A binder for the edge of a β-sheet has a mixed chemical problem to solve. It must supply hydrogen-bond partners for exposed backbone while fitting the side chains alongside, which at this site range from nonpolar and aromatic to acidic and basic. The target is a Big-1 domain-containing protein from Micromonospora.

Target sequence: MSTMKRRRCTGLLALMLAGGLVGPLGGCSGGCAETVLEVSPVEVDDVTAPLTVDARLTRDGRPVAGVTVTLAVMVVGPNNAHSEAMFYATTDADGRASVTRPGGVARLSPTNHQVTAYSAYFQPMNKIDGAHLCWSSVSAPITCRTSAGSGPCPVRTPT

Starting minibinder, 63 residues long: MIKKEIKGGVEFEFDDGFILEIYYDDNGEIDEVIIEDTKEDRHWIVYADFKNDDEAIKYKKTF

The two are predicted to dock like this:
Amino acid sequence: MSTMKRRRCTGLLALMLAGGLVGPLGGCSGGCAETVLEVSPVEVDDVTAPLTVDARLTRDGRPVAGVTVTLAVMVVGPNNAHSEAMFYATTDADGRASVTRPGGVARLSPTNHQVTAYSAYFQPMNKIDGAHLCWSSVSAPITCRTSAGSGPCPVRTPT
Amino acid sequence: MIKKEIKGGVEFEFDDGFILEIYYDDNGEIDEVIIEDTKEDRHWIVYADFKNDDEAIKYKKTF
Repeated sequence: MSTMKRRRCTGLLALMLAGGLVGPLGGCSGGCAETVLEVSPVEVDDVTAPLTVDARLTRDGRPVAGVTVTLAVMVVGPNNAHSEAMFYATTDADGRASVTRPGGVARLSPTNHQVTAYSAYFQPMNKIDGAHLCWSSVSAPITCRTSAGSGPCPVRTPT
Repeated sequence: MIKKEIKGGVEFEFDDGFILEIYYDDNGEIDEVIIEDTKEDRHWIVYADFKNDDEAIKYKKTF
């Protein structure tokens, strides 16, 4: 998935469209306000224990509360097949969105696939606090602890 | 397995409580594939190029 981060939108174009002639001035007009999504790597000790993934959404260093963030767990299989298990959460007052899956990594992966990562997506369709906020995305790895240390999560075998 | 026509595609309902949804583009090619687990209320968006429904069904059977 392509990153949704863009150059900072500042600009006269939105102001010029609202009140007059459009000129070749610097910055962005009618664009979106930048947002930042942050996630951290997750290390799993027990593939059957509940899995929690979370993200924090900010704008200009301030939390963005009360909005939907998608948290997607990526599973990868043979022949470049992959899929994302899709979950949705609402940011709290600190801008944090979180999902916990009780079946853990073991219940998110089809056979012959492995969990590799999770992504957070913020893709608002409407204005928030009077502004269009930019789409944002970010990913972090999910790793598993084995007797050999931290590494890729196991490939799910048929049962 | 029960096949149902849906708007823009087909749906396959499986005995294990999974649903495979296949949506086609205007040329009749597979555009989007979704796998749902109705028992645990979760779904996957599938990123693979399937030439036909049978390939998508084979992929669902890995779930």

Every structure and every shift in binding described here is computed, not measured.

The binder's fifth strand pairs with the target's, joining the backbones of binder His43, Ile45 and Tyr47 to target Met86, Glu84 and His82. The binder's helix and tail lie against the target loop from Pro110 to His113. Each variant is made from the best design so far, called the reference, and compared with it.

## Variant 1: strand end, helix and tail

The changes are Y47Q, A48R, Y59K and F63I. Binder Tyr47 contacts target His82 and Glu84, Ala48 and Tyr59 rest on target Ala81, Tyr59 also hydrogen-bonds to target His113, and Phe63 meets target Pro110.

Predicted affinity is far lower, and the starting design remains the reference. No reliable complex emerges. Trading aromatic rings for flexible polar chains may remove too much packing.

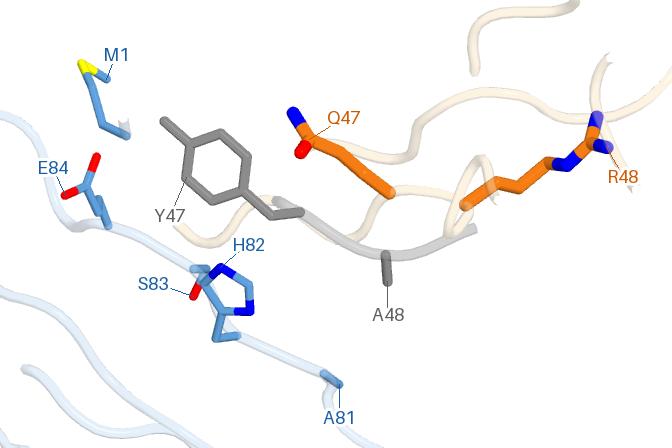
Y47Q and A48R overlaid on the earlier pose near target Ala81, His82 and Glu84, with old side chains gray, new ones orange and target residues blue. The close-ups each come from a single predicted structure, whose polar contacts are dashed; the discussion ignores those that don't recur across predictions.

## Variant 2: positions 46 and 62

This variant combines V46T and T62L. Binder Val46 only grazes target His82 and Ser83, while Thr62 hydrogen-bonds through its backbone to target Thr111.

Computed binding goes up, and both changes enter the reference. Thr46 hydrogen-bonds to target Ser83. Leu62 keeps the backbone pairing and settles against target Pro78, Thr111 and His113. Either could explain the gain: threonine adds a hydroxyl to a valine-like shape, and leucine offers the loop more nonpolar surface.

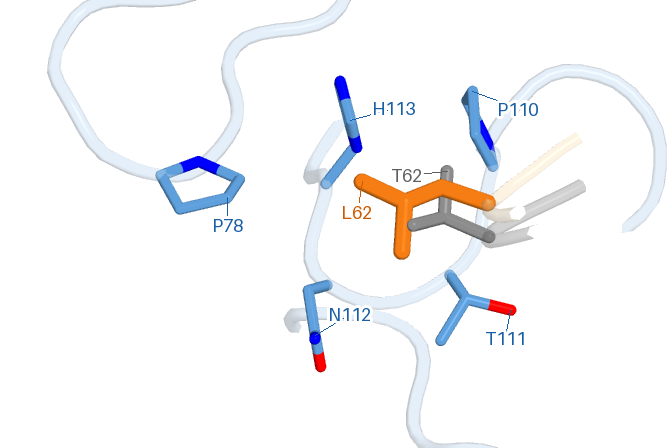
T62L beside target Pro78, Thr111 and His113.

## Variant 3: glutamates and a tyrosine

Next come E32K, E40D and Y47F. Binder Glu32 has no lasting target contact, Glu40 forms a salt bridge with target Arg107, and Tyr47 hydrogen-bonds to target Glu84.

By the model, this variant is much less likely to bind, and it is set aside. Its placement is uncertain. Aspartate may fall short of the arginine, and phenylalanine lacks tyrosine's hydroxyl.

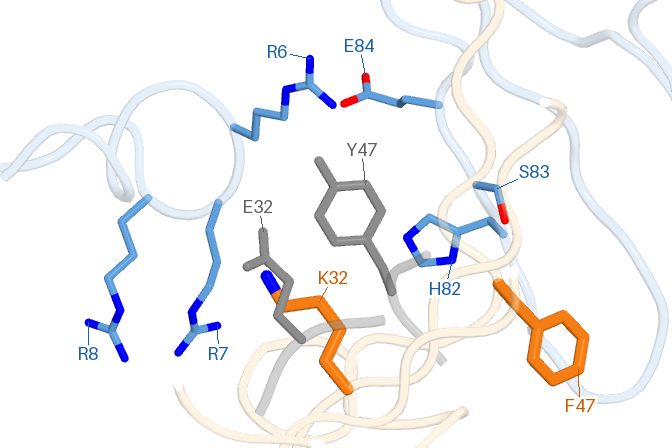
Y47F and E32K superimposed on the earlier pose, with target Arg6 to Arg8 and His82 to Glu84.

## Variant 4: aromatic positions

W44R, Y59W and F63Y come together. Binder Trp44 lies across target Ser83 to Ala85 and hydrogen-bonds to the backbone of target Leu108. Tyr59 hydrogen-bonds to target Ser83 and His113, and Phe63 touches target Pro110.

The set is computed to be strongly unfavorable and is dropped. No dependable structure is available, but arginine probably cannot replace the broad indole surface.

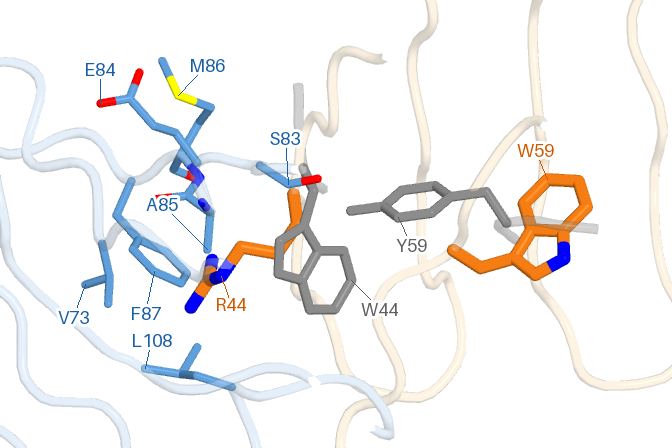
W44R and Y59W placed on the earlier pose near target Ser83, Ala85 and Leu108.

## Variant 5: along the pairing strand

H43P, W44F, I45V and T46V alter consecutive residues. Binder His43 and Ile45 lean on target Met86, with His43 also reaching target Tyr88. Trp44 and Thr46 hydrogen-bond to target Leu108 and Ser83, respectively.

Computed binding goes down sharply, so the reference stands. The binder shifts, and although Phe44 finds packing, the hydrogen bonds from positions 44 and 46 disappear. Pro43 retains a backbone bond but loses the side-chain contacts. Lacking an amide hydrogen, proline may also strain the strand.

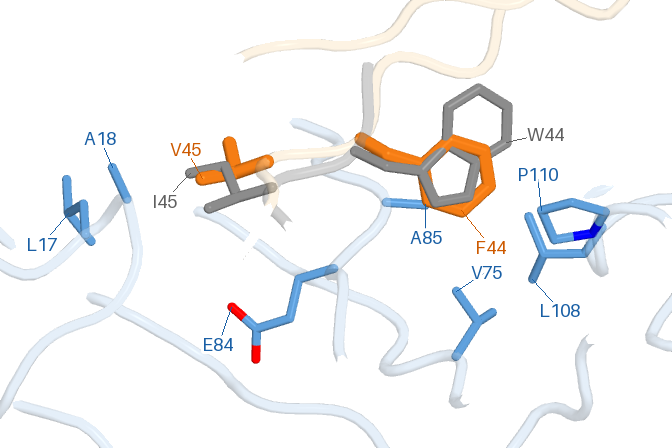
W44F and I45V with target Val75, Ala85, Leu108 and Pro110.

## Variant 6: positions 45, 47 and 62

Here the changes are I45V, Y47W and L62N. Binder Ile45 touches target Met86, Tyr47 contacts target His82 and Glu84, and Leu62 sits against target Pro78, Thr111 and His113.

Predicted affinity is much lower, and nothing is kept. Val45 preserves its contacts, but Trp47 lacks the hydrogen bond to target Glu84 and Asn62 merely brushes the loop. Lost leucine packing is a plausible contributor.

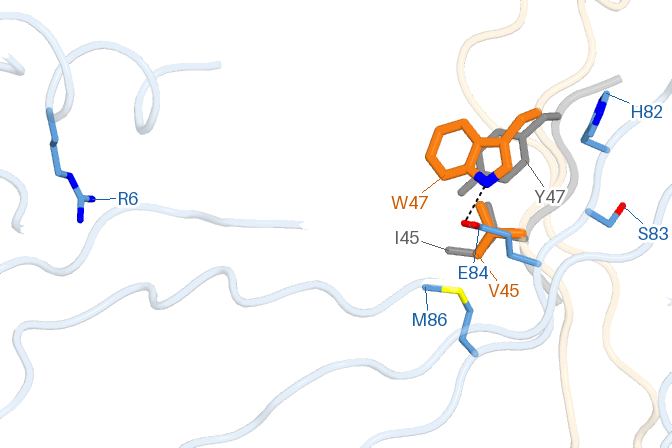
Y47W and I45V beside target His82, Glu84 and Met86.

## Variant 7: both faces of the strand

This variant carries R42F, H43R, I45V and Y47V. Binder Arg42 hydrogen-bonds to the backbone of target Arg107, bringing like charges close. His43, Ile45 and Tyr47 lie along target Tyr88, Met86, Glu84 and His82.

The combination is computed to be favorable and becomes the reference. Phe42 nestles among target Ala85, Phe87, Arg107 and Leu108, Arg43 hydrogen-bonds to target Tyr88, and the valines keep only backbone pairing. Binder Asp37 gains a salt bridge to target Arg107. Covering a nonpolar patch while relieving repulsion is a likely explanation, though no change is tested alone.

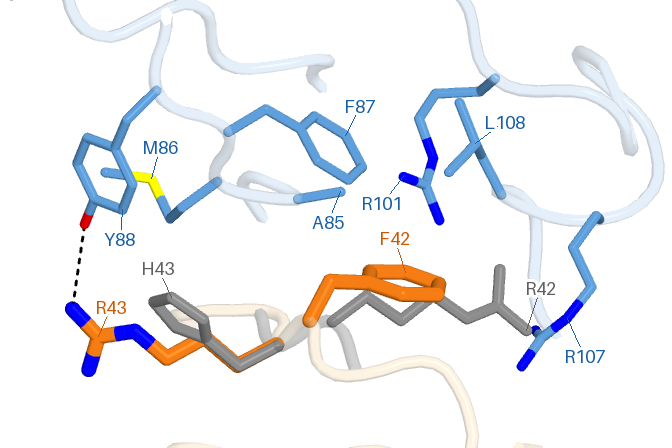
R42F and H43R among target Ala85, Phe87, Tyr88, Arg107 and Leu108.

## Variant 8: sheet and helix

F18Y, R43E, W44F and L62T are tried together. Binder Phe18 skims target Arg107, Arg43 and Trp44 hydrogen-bond to target Tyr88 and Leu108, and Leu62 rests on target Pro78 and Thr111.

Computed binding goes down, leaving the reference in place. In a shifted pose, those hydrogen bonds are gone, as are the binder's Asp37 salt bridge and its backbone pairing at position 62. These polar losses may outweigh the packing that Phe44 finds.

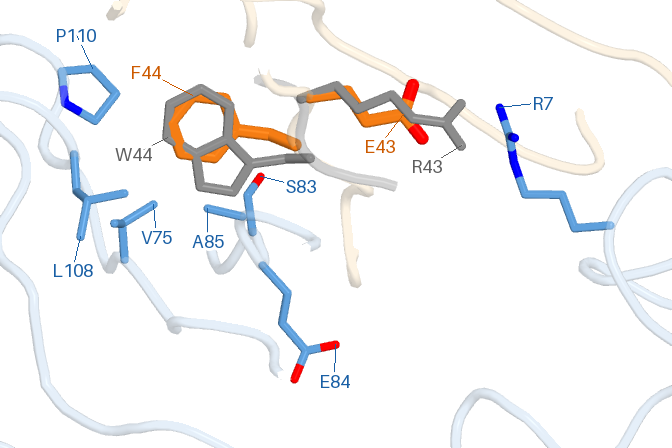
W44F and R43E near target Val75, Ala85, Leu108 and Pro110, with the old binder overlaid on the new pose.

## Variant 9: positions 37 and 40

D37Q and E40Y replace binder carboxylates that each form a salt bridge with target Arg107.

The model makes this variant far less likely to bind, and it is discarded. Neither new residue holds a target contact, and the binder moves, breaking the hydrogen bonds from its Arg43 and Trp44 side chains. The acids appear to help anchor this end of the interface.

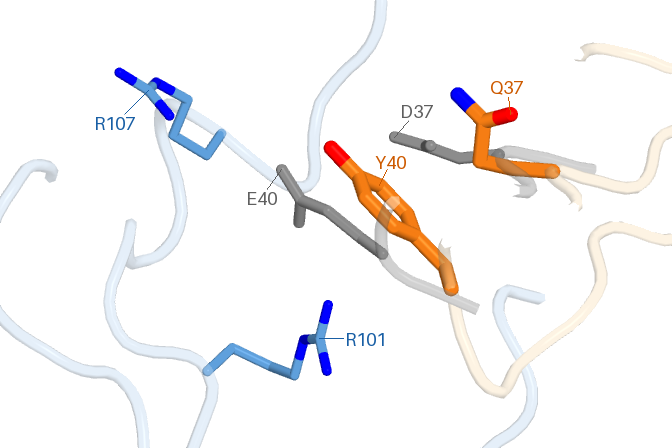
E40Y and D37Q with target Arg101 and Arg107.

## Variant 10: neighboring strands

The changes are F18Y, E32K and E36F, in the binder's third and fourth strands. Phe18 has only a glancing contact with target Arg107, and neither glutamate steadily touches the target.

Predicted affinity is higher, and this variant becomes the reference. The new side chains engage the target no more than the old, although binder Arg43 now lies against target Met86. The contacts do not clearly explain the gain.

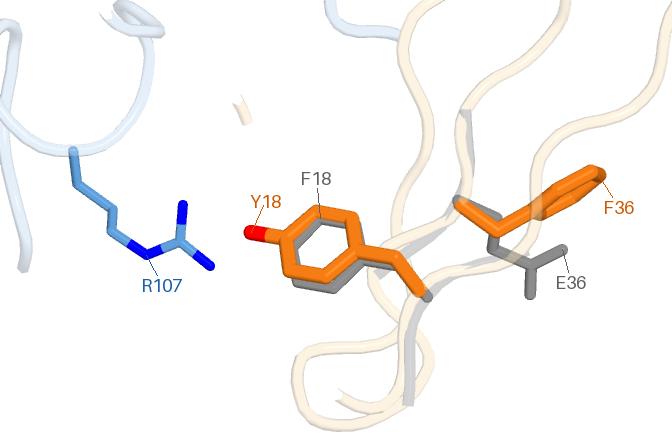
F18Y and E36F shown with target Arg107.

## Variant 11: loops and strand

E40Q, R43K and F50S follow. Binder Glu40 now pairs with both target Arg101 and Arg107, Arg43 contacts target Met86 and Tyr88, and Phe50 touches target Asn79.

Computed binding falls steeply, and the reference is unchanged. The model cannot place this binder reliably. Neutralizing an acid beside arginines is one probable cost, and lysine may not reproduce arginine's reach.

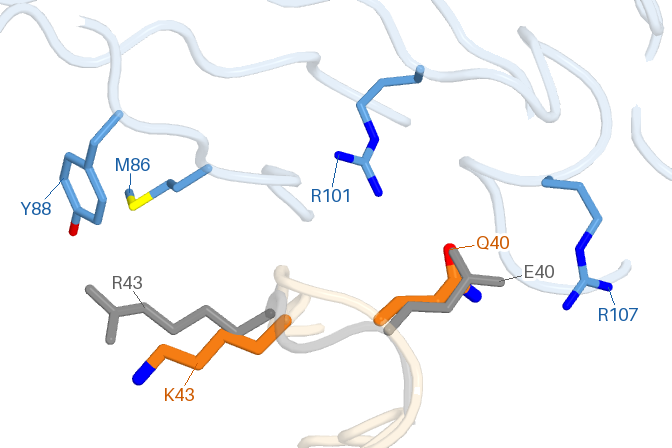
R43K and E40Q with target Met86, Tyr88, Arg101 and Arg107.

## Variant 12: from strand to helix

This set is V45I, V47Y, D49L and L62S. The binder's valines pair with the target backbone, Asp49 hydrogen-bonds to target Asn79 and Asn80, and Leu62 contacts target Pro78 and Thr111.

It is computed to be highly unfavorable and is not retained. Ile45 and Tyr47 regain side-chain contacts, but Leu49 and Ser62 largely disengage. Extra strand contact seemingly cannot make up for releasing the target's loops.

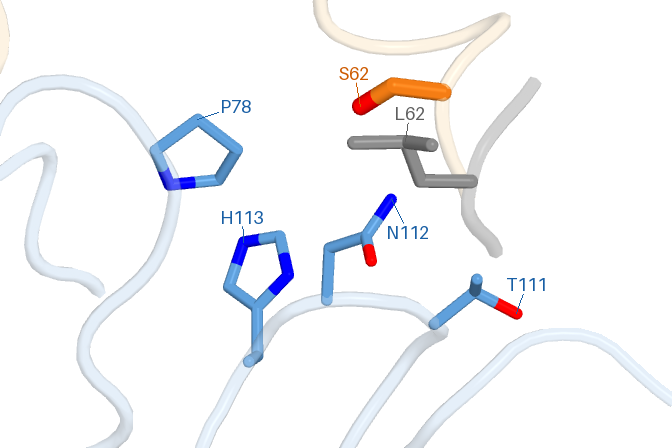
L62S beside target Pro78, Thr111 and His113.

## Variant 13: positions 47 and 49

V47H accompanies D49L. Binder Val47 pairs with the backbone of target His82, and Asp49 engages target Asn79 and Asn80.

Predicted affinity is far lower, so neither change stays. No convincing bound arrangement is found. Leucine's side chain cannot hydrogen-bond to asparagine, which may matter here as in variant 12, though histidine could contribute too.

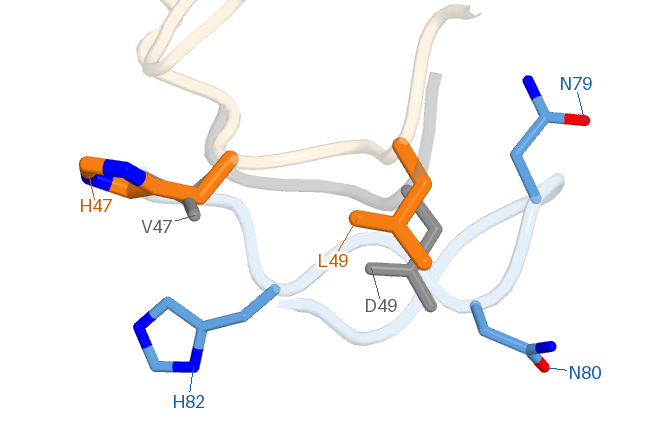
V47H and D49L near target Asn79, Asn80 and His82.

## Variant 14: size and charge

The changes are D37E, A48V, D49N and Y59G. Binder Asp37 pairs with target Arg107, Ala48 and Asp49 meet the target stretch from Asn79 to Ala81, and Tyr59 contacts target Ala81 and His113.

Binding is much less likely by the model, and the reference holds. With no trustworthy pose, the cause is open. Glycine removes the ring and may loosen the helix, while valine may crowd the target loop.

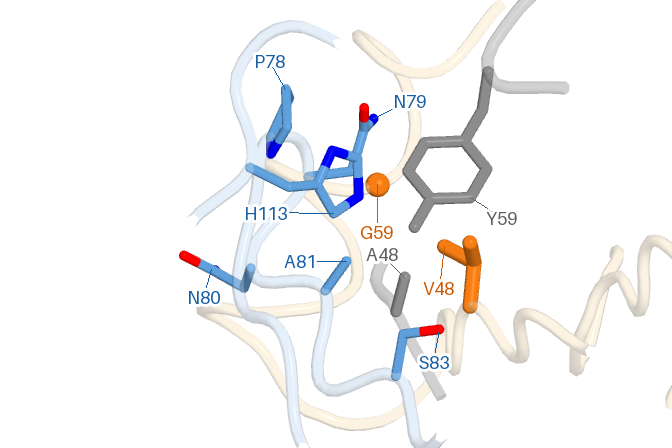
Y59G and A48V overlaid on the earlier pose near target Asn79, Ala81 and His113.

## Variant 15: positions 43, 46 and 47

R43I, T46N and V47Y all fall on the pairing strand. Binder Arg43 contacts target Met86 and Tyr88, Thr46 fits against target Ser83, and Val47 pairs with target His82.

Computed binding drops by a wide margin, and the variant is left behind. Asn46 still hydrogen-bonds to target Ser83 and Tyr47 adds contacts, but Ile43 keeps only its backbone bond. Binder Phe42, Trp44 and Asp49 also lose interactions, suggesting a poorer fit along the strand.

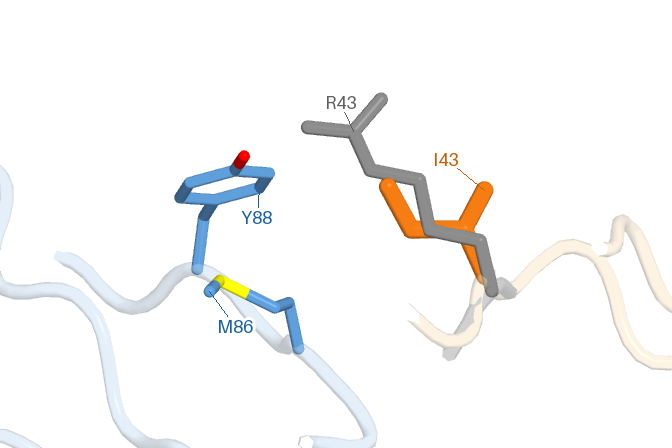
R43I beside target Met86 and Tyr88.

## Variant 16: positions 40, 42 and 63

Next are E40W, F42S and F63Y. Binder Glu40 bridges target Arg101 and Arg107, Phe42 covers the patch around target Phe87, and Phe63 meets target Pro110.

Predicted affinity is much lower, and the reference stays. Trp40 leans on target Arg107, while Ser42 and Tyr63 hydrogen-bond to target Arg101 and Ser83. These contacts probably cannot repay the lost salt bridges and nonpolar burial.

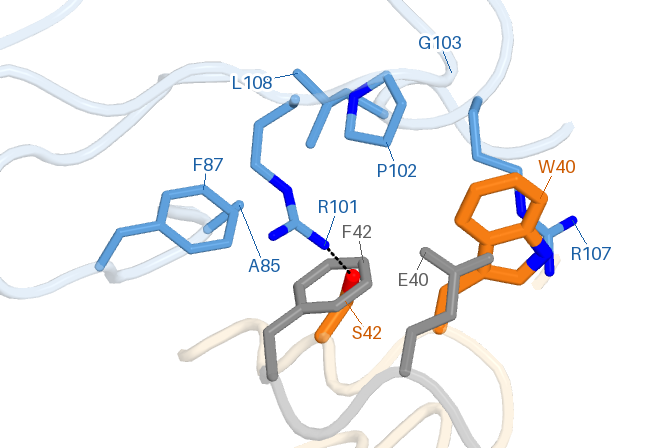
F42S and E40W among target Phe87, Arg101, Arg107 and Leu108.

## Variant 17: positions 43, 46 and 55

This variant has R43F, T46V and E55D. Binder Arg43 and Thr46 hydrogen-bond to target Tyr88 and Ser83, and Glu55 just reaches target Asn79.

The changes are computed to be unfavorable and are not adopted. Phe43 lies against target Met86 and Tyr88, Val46 makes only faint contact, and Asp55 has no steady partner. Packing alone seems not to replace the side-chain hydrogen bonds.

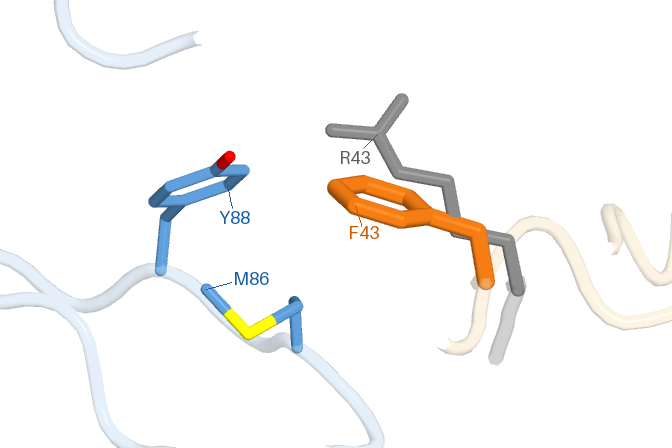
R43F with target Met86 and Tyr88.

## Variant 18: positions 40, 42 and 59

The changes are E40D, F42Y and Y59V. Binder Glu40 pairs with target Arg101 and Arg107, Phe42 sits by target Phe87 and Leu108, and Tyr59 contacts target Ala81 and His113.

By the model, the variant is far less likely to bind, and it is not kept. Its position is unresolved. A shorter acid, a hydroxyl in a nonpolar patch and a missing ring could each contribute.

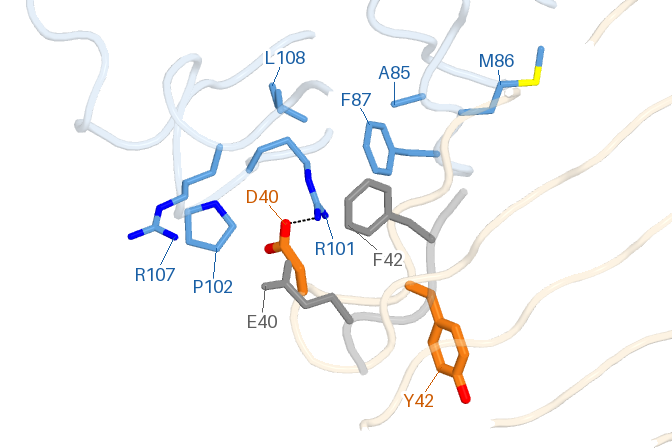
F42Y and E40D near target Phe87, Arg101, Arg107 and Leu108.

## The resulting design

The best design overall is variant 10, with predicted affinity far higher than the start. It carries F18Y, E32K, E36F, R42F, H43R, I45V, V46T, Y47V and T62L.

Final sequence: MIKKEIKGGVEFEFDDGYILEIYYDDNGEIDKVIIFDTKEDFRWVTVADFKNDDEAIKYKKLF

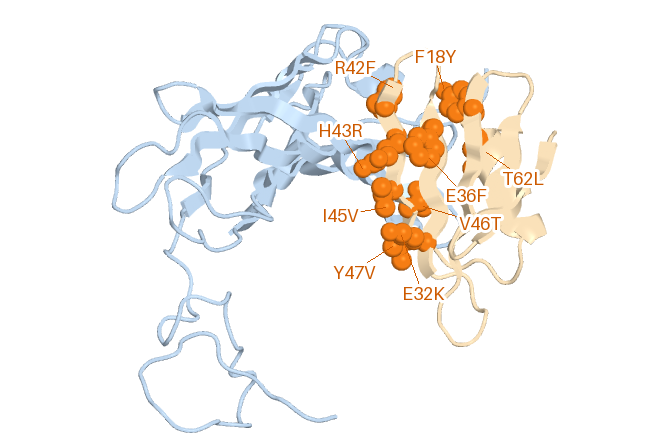
The whole final complex, with the target pale blue, the binder pale orange and side chains that differ from the start as orange spheres.

## What this target wants

Because changes always come in groups, preferences at single positions are inferences. The predictions favor a strand whose backbone pairs with target Met86, Glu84 and His82 through binder positions 43, 45 and 47. Valine suffices at 45 and 47, while Arg43 and Thr46 add hydrogen bonds to target Tyr88 and Ser83. Binder Phe42 and Trp44 cover the nonpolar surface around target Ala85 and Leu108, and the indole also donates a hydrogen bond to the target backbone.

At one end, the predictions favor acids, with binder Asp37 and Glu40 facing target Arg107 and Glu40 also reaching target Arg101. At the other, they favor Asp49 beside target Asn79 and Asn80, Tyr59 against target His113, and nonpolar Leu62 on target Pro78 and Thr111.

They disfavor designs that neutralize or resize those acids, replace the rings of Phe42, Trp44 or Tyr59, strip the hydrogen-bonding groups from 43 and 46, or put a small polar residue at 62.